# Reading the interface between a minibinder and UPF0250 protein A3729_05590

The starting design was an 80-residue helical minibinder that laid its third and fourth helices against the strands and neighboring loops of UPF0250 protein A3729_05590, from Gammaproteobacteria.

Target sequence: MSNSSAKGLSASSSEDEVKIEFPCDYPIKAIGSNNIDLKALVIETVKVHAPDLDENRVTLNESSKGTFVSVRFHIYATGEAQLKAIHEALMATGHIKMVI

Starting binder: NNMSPAGRRRYRRRLRRIMLRYLDMLEAGEIRTIDDVKAAFRADGLPATWELVQFIRQVLENPYTRAEKEETVDEYVADQ

Modelled complex:
């Protein structure tokens, strides 16, 4: 049984009522297969929905245990519909395990 | 956030411990919905930010092994 309800005061500052204010510079990390050029795949996929993607801010790192690679990027996010479209397009590639 | 390097390491260790417990609760069927996730966040004093809620939702829906889920937790925690 969790006893952390006494610390709920810090959680109140991050209630569900806090909304993303669009437009904004929005960081995203795509985690996926280590056996392809995942960076190139992510760039190609994301540009469909965010044509202004700054490719110079796209980085790739191996996960802590090396099972995955992580591709970090930023978009100029215009709304939740765009974020959802990017998430769905990345997952649809079959090479992305998770989008954070 | 002006947390010291040592403070950030302590926070990340605490966060990891809590999130691994959430994986245990998932396996036991104690967390099954996003509302269960939000309740767990409140009980542990974690902010229910959109990004953290979305991360846990993906873990709930992901068919990965326990070991793979732990690795994604490590990836999330590393950026905190």

On helix 3, Trp50 and Phe55 covered hydrophobic target side chains, while Gln58 hydrogen-bonded to the backbone of target Val99. On helix 4, Glu71 met the target's Ser63–Phe68 loop, and Glu75 and Asp79 paired with target Lys29.

All structures and mutation effects here were computed, with nothing measured. Each mutant was compared with the parent sequence, meaning the best design so far, and its mutations were kept only where stated.

## Helix 3 and the target loop

The first mutant had tyrosine in place of Arg14 and leucine in place of Gln58, and its predicted engagement of the target waned. No reliable pose emerged. Arg14 had made no steady contact, so the likelier cause was leucine's inability to replace the hydrogen bond to target Val99.

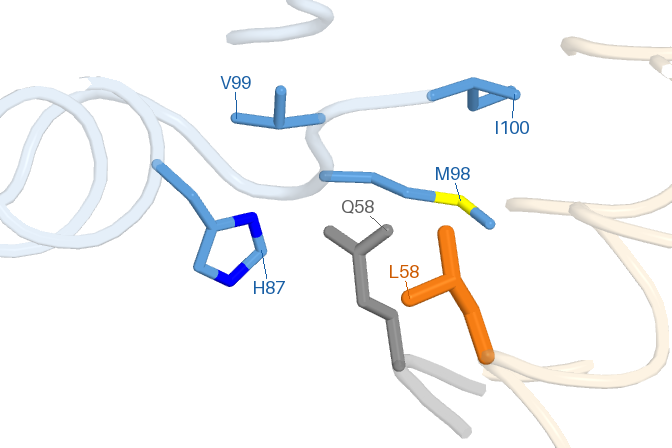
Leucine in place of Gln58 near target Met98 and Val99, with the old side chain gray, the new one orange and target residues blue. In every panel, a dashed line is a polar contact in that particular model; the text follows the consensus of the predictions, so the two can differ.

The modelled effect of methionine in place of Ala48 and arginine in place of Glu71 was detrimental. This binder could not be placed with confidence either. Glu71 had hydrogen-bonded to side chains and backbone in the target loop, an arrangement probably ill suited to a long cation.

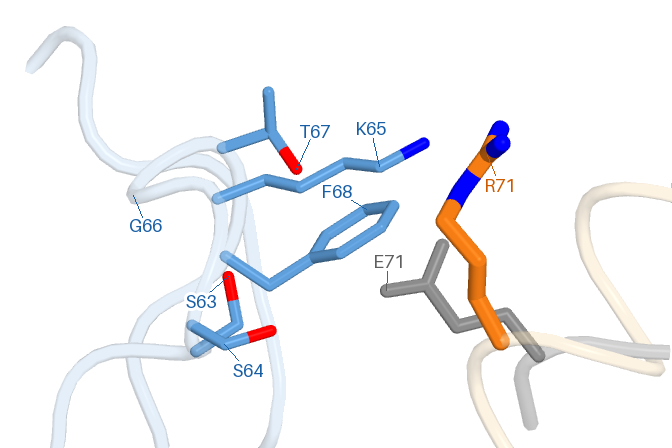
Arginine in place of Glu71 beside target Ser63 through Phe68.

With tyrosine in place of Trp50 and lysine in place of Glu51, predicted binding strength seemed far higher than for the parent sequence. Tyr50 retained contact with target Ile20 and Leu83. Where Glu51 had lacked a steady partner, Lys51 lay against target Tyr26 and Ile100 and hydrogen-bonded to the backbones of Pro27 and Ile100.

The pose also shifted, adding a salt bridge from Lys38 to target Glu17 and a backbone hydrogen bond from Ala48 to target Val18. Lysine's hydrocarbon stem and donor tip plausibly suited this mixed surface, though neither mutation was tested alone. Both were carried forward.

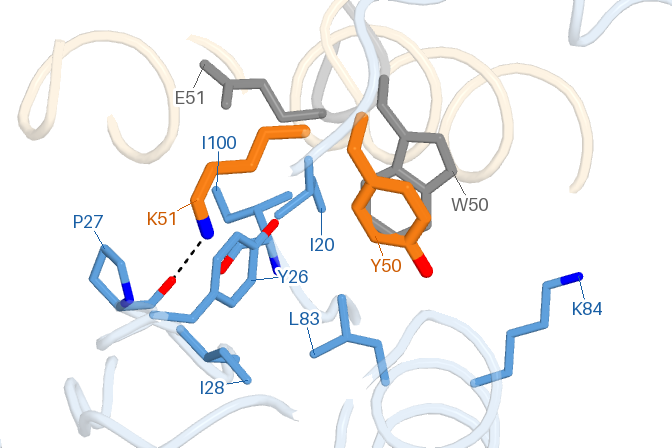
Tyrosine in place of Trp50 and lysine in place of Glu51, near target Ile20, Tyr26, Leu83 and Ile100.

Computed engagement intensified with asparagine in place of Gln54 and tryptophan in place of Ile56. Gln54 had only grazed target His87, whereas the shorter amide hydrogen-bonded to the backbone of target Val99. Position 56 made no steady contact either way, and Lys51 lost its bond to target Ile100. The new bond may explain the gain, but tryptophan could have contributed indirectly. Both mutations joined the parent sequence.

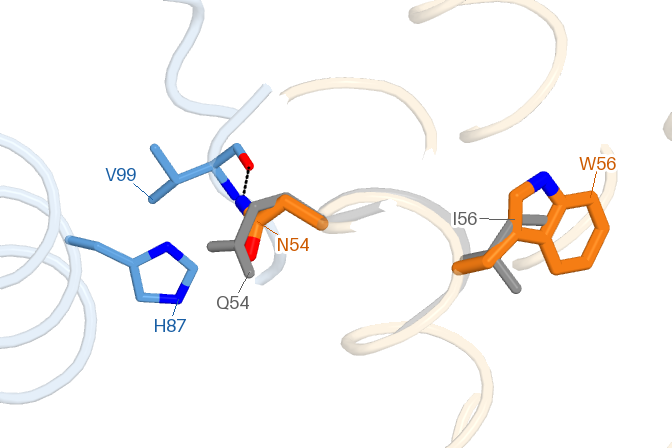
Asparagine in place of Gln54 and tryptophan in place of Ile56, with target His87 and Val99.

## Helix 4 and the neighboring hydrophobic surface

The predicted effect of methionine in place of Phe55 and aspartate in place of Glu71 was about neutral. Met55 touched target Ile100 but no longer Met98. Asp71 preserved the loop's hydrogen bonds and added one to target Ser64, suggesting that a shorter carboxylate could serve.

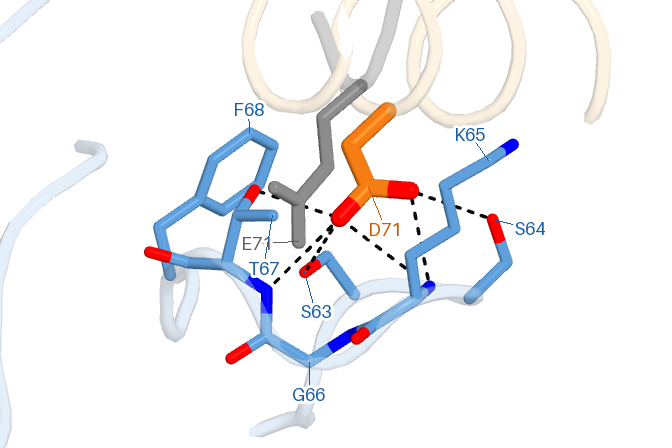
Aspartate in place of Glu71 near target Ser63, Ser64 and Thr67.

With proline in place of Glu70 and leucine in place of Asp74, expected binding strength was far lower than the parent's. Asp74's hydrogen bond to target Ser64 disappeared, the pose moved, and Tyr64 lost its bond to target Lys97. Glu70 had hardly touched the target, but proline may have distorted helix 4.

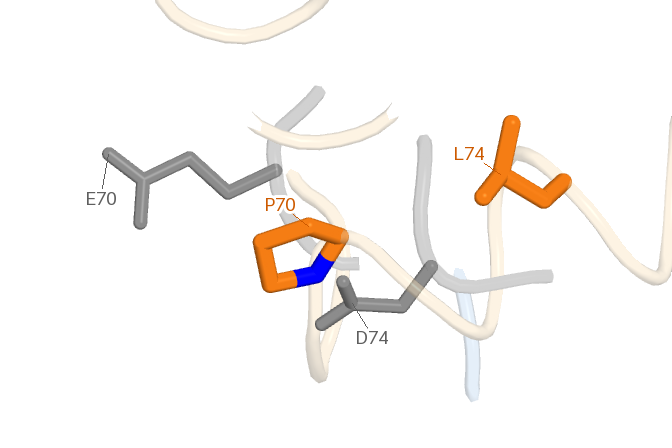
Leucine in place of Asp74 and proline in place of Glu70, with the old binder laid onto the new pose.

Modelled engagement waned sharply with tryptophan in place of Lys51 and tyrosine in place of Glu71. Trp51 lacked lysine's bond to target Pro27, and Tyr71 traded the loop's hydrogen bonds for others to target Asn61 and Ser70. The binder shifted and Ala48 lost its pairing with target Val18, so the rings apparently found new contacts at the expense of better ones.

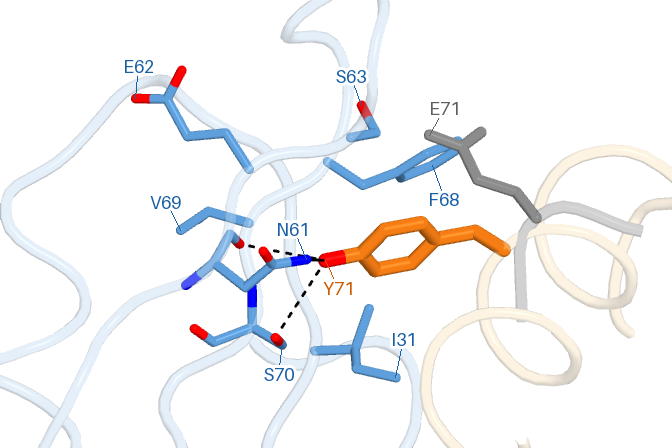
Tyrosine in place of Glu71 among target Ile31, Asn61, Phe68 and Ser70.

The computed effect of methionine in place of Phe55 and arginine in place of Glu71 was detrimental. Arg71 rested against target Ser63 and Phe68 without hydrogen-bonding to the loop. The earlier Met55 mutant differed only in carrying aspartate here and had held level, which isolated a preference for the acid over arginine.

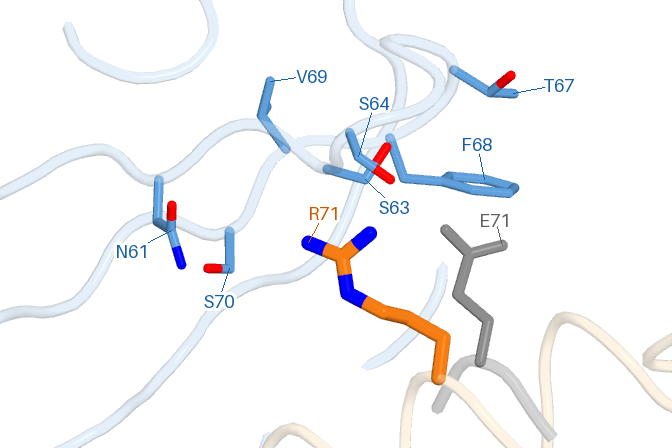
Arginine in place of Glu71 near target Ser63, Thr67 and Phe68.

## Around the target's last strand

With serine in place of Thr49 and tyrosine in place of Val59, predicted binding strength seemed level with the parent's. Ser49 brushed target Val18 as threonine had, while Tyr59 made fuller contact with target Met98. Lys51 regained its bond to target Ile100 as Asn54 lost its own to Val99, perhaps an even trade.

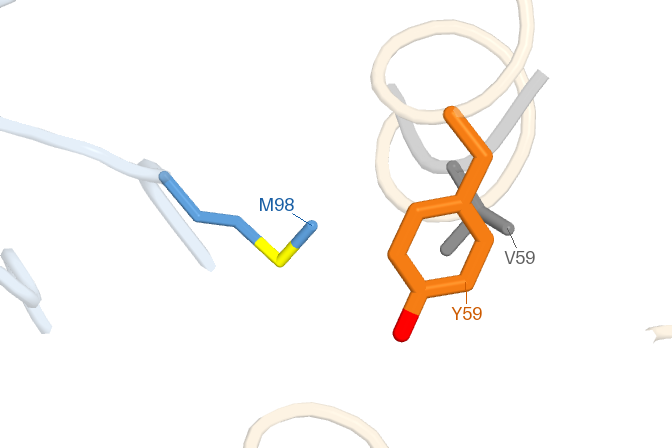
Tyrosine in place of Val59 beside target Met98.

Expected engagement persisted essentially unchanged with leucine in place of Thr49 and aspartate in place of Tyr64. Leu49 settled against target Val18. Asp64 exchanged tyrosine's backbone bond to target Lys97, and its packing there and against Met98, for a salt bridge to that lysine. Gains and losses may have balanced.

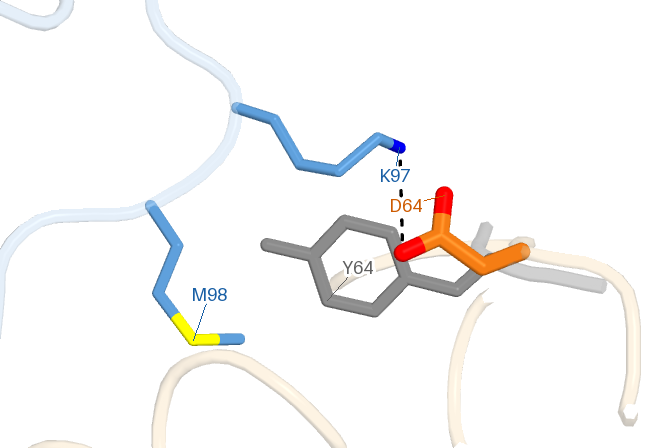
Aspartate in place of Tyr64 near target Lys97 and Met98.

The modelled effect of threonine in place of Asp35 and arginine in place of Phe55 was severely detrimental. No dependable pose was found. Asp35 had been peripheral, whereas Phe55 had covered target Met98 and Ile100, so putting a charge on that greasy patch was the likelier problem.

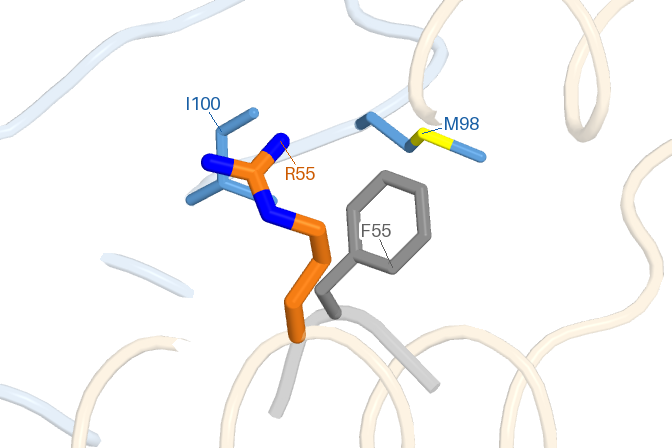
Arginine in place of Phe55 near target Met98 and Ile100.

## Polar contacts and the periphery

With leucine in place of Tyr50 and lysine in place of Glu75, computed binding strength fell far below the parent's. Leu50 reached target Ile20 but no longer Glu80 or Leu83. Lys75 kept a backbone hydrogen bond to target Lys29 but replaced the salt bridge with a like charge. Either change could have been costly.

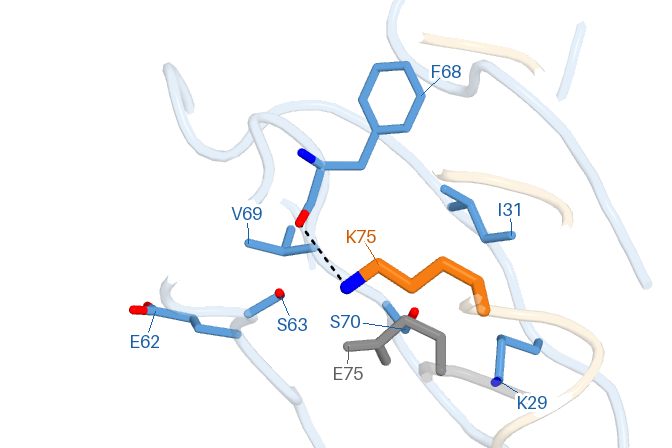
Lysine in place of Glu75 near target Lys29, Ile31 and Phe68.

Predicted engagement dropped steeply with leucine in place of Gln58 and aspartate in place of Glu71. Leu58 still touched target Met98 but lost the contact with His87 and the bond to Val99. Asp71 held the loop and had been tolerated before, which pointed to leucine, as in the first mutant.

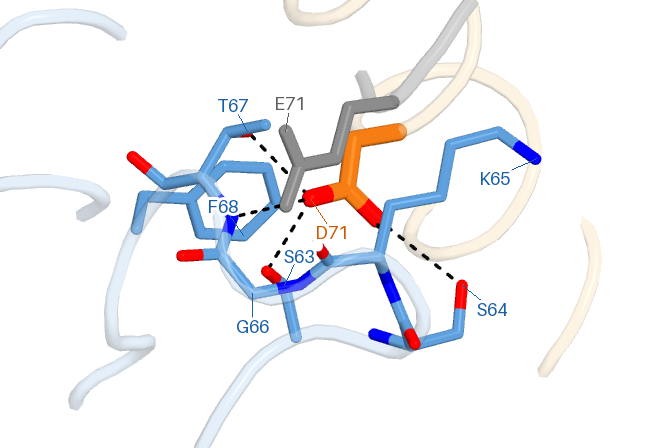
Aspartate in place of Glu71 alongside target Ser63 through Phe68.

The expected effect of isoleucine in place of Arg42 and aspartate in place of Glu68 was roughly neutral. Arg42's salt bridge to target Asp16 vanished, while Asp68 stayed against target Phe68 and gained a bridge to Lys97, possibly in compensation.

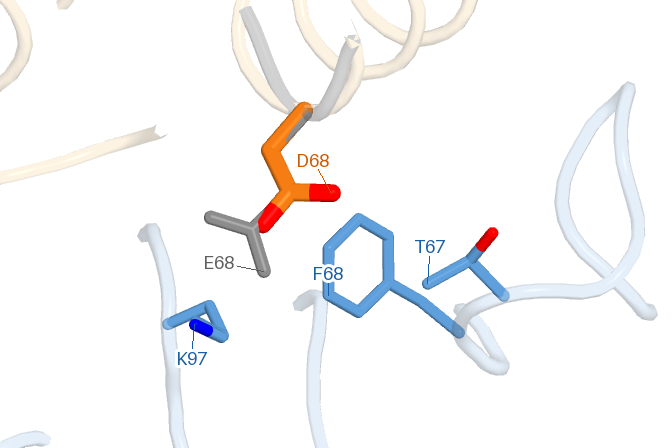
Aspartate in place of Glu68 near target Phe68 and Lys97.

With aspartate in place of Asn54 and glycine in place of Glu71, modelled binding strength seemed far lower than the parent's. The pose was too uncertain to read. Chemically, aspartate could not donate asparagine's hydrogen bond to target Val99, and glycine offered the loop no side chain.

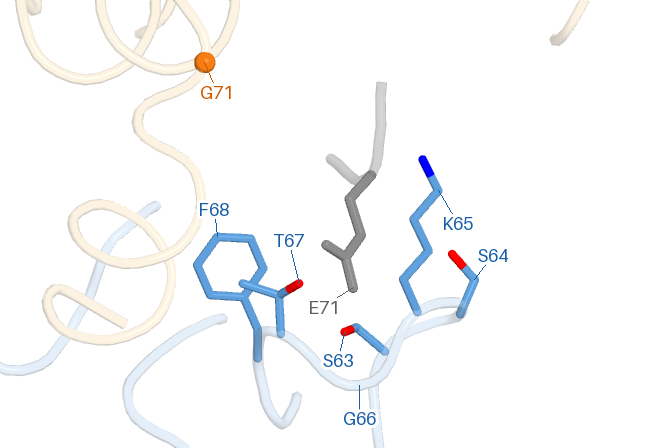
Glycine in place of Glu71 near target Ser63 through Phe68, with the mutant laid onto the earlier design's pose.

Computed engagement held about steady with glutamine in place of Arg12 and tyrosine in place of Lys38. Position 12 remained without a steady partner. Tyr38 lay against target Glu17 and hydrogen-bonded to it, apparently an adequate substitute for lysine's salt bridge.

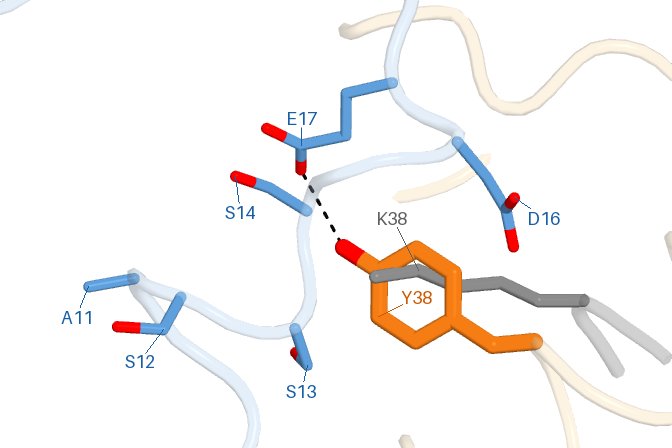
Tyrosine in place of Lys38 near target Ser13 and Glu17.

The predicted effect of phenylalanine in place of Gln58 and leucine in place of Glu71 was strongly detrimental. No trustworthy placement resulted, probably because neither hydrophobic side chain could supply the old hydrogen bonds to target Val99 and the loop.

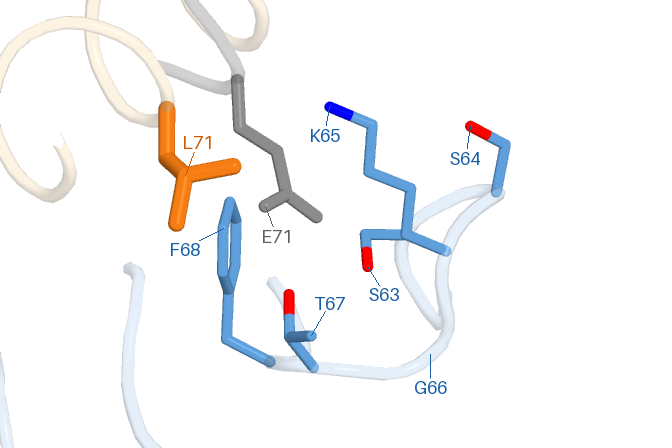
Leucine in place of Glu71 near target Ser63, Lys65 and Thr67.

With serine in place of Asp24 and alanine in place of Val37, expected binding strength seemed level with the parent's. Neither position contacted the target steadily before or after, and a new bond from Asn54 to target His87 brought no evident benefit.

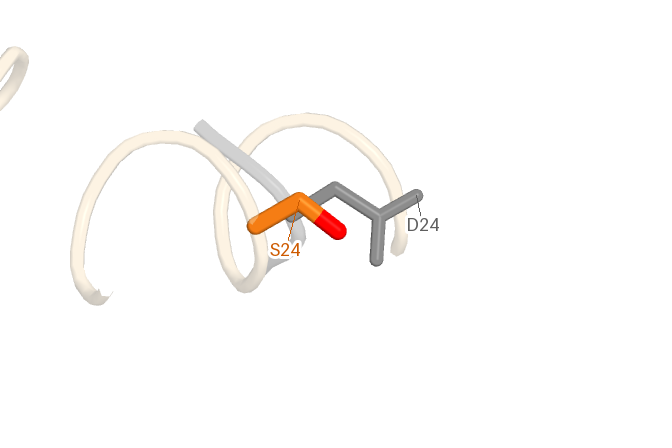
Serine in place of Asp24, with no target residue close enough to draw.

## What this target wants from a binder

The best design, predicted to bind far better than the start, carried Tyr50, Lys51, Asn54 and Trp56.

Final binder: NNMSPAGRRRYRRRLRRIMLRYLDMLEAGEIRTIDDVKAAFRADGLPATYKLVNFWRQVLENPYTRAEKEETVDEYVADQ

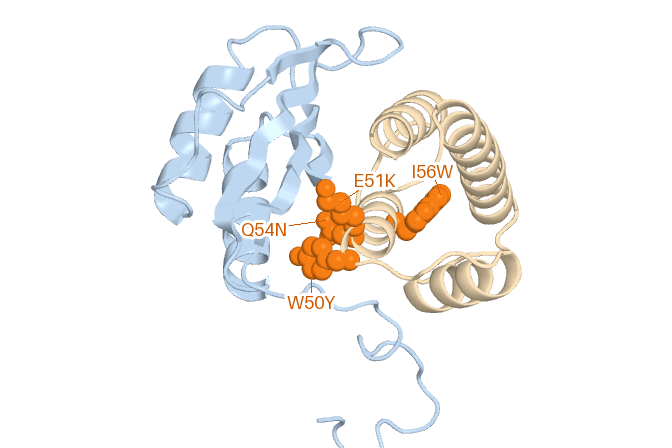
The final complex, with the target pale blue, the binder pale orange and side chains that differ from the start as orange spheres.

On helix 3, the predictions favored hydrophobic cover interspersed with donors to the target's backbone. That meant Tyr50 together with Lys51 around target Ile20, Tyr26 and Leu83, a nonpolar residue at binder position 55 over target Ile100, and the amides Asn54 and Gln58 facing target Val99. On helix 4, they favored a carboxylate at position 71 for the target loop, and designs that retained Asp74 beside target Ser64 and Glu75 opposite target Lys29.

Binder positions 38, 42, 49, 59, 64 and 68 tolerated the replacements tried. With the caveat that mutations came in pairs, the predictions argued against hydrophobic residues at 58, losing the acid at 71, positive charge at 55 or 75, and proline within helix 4.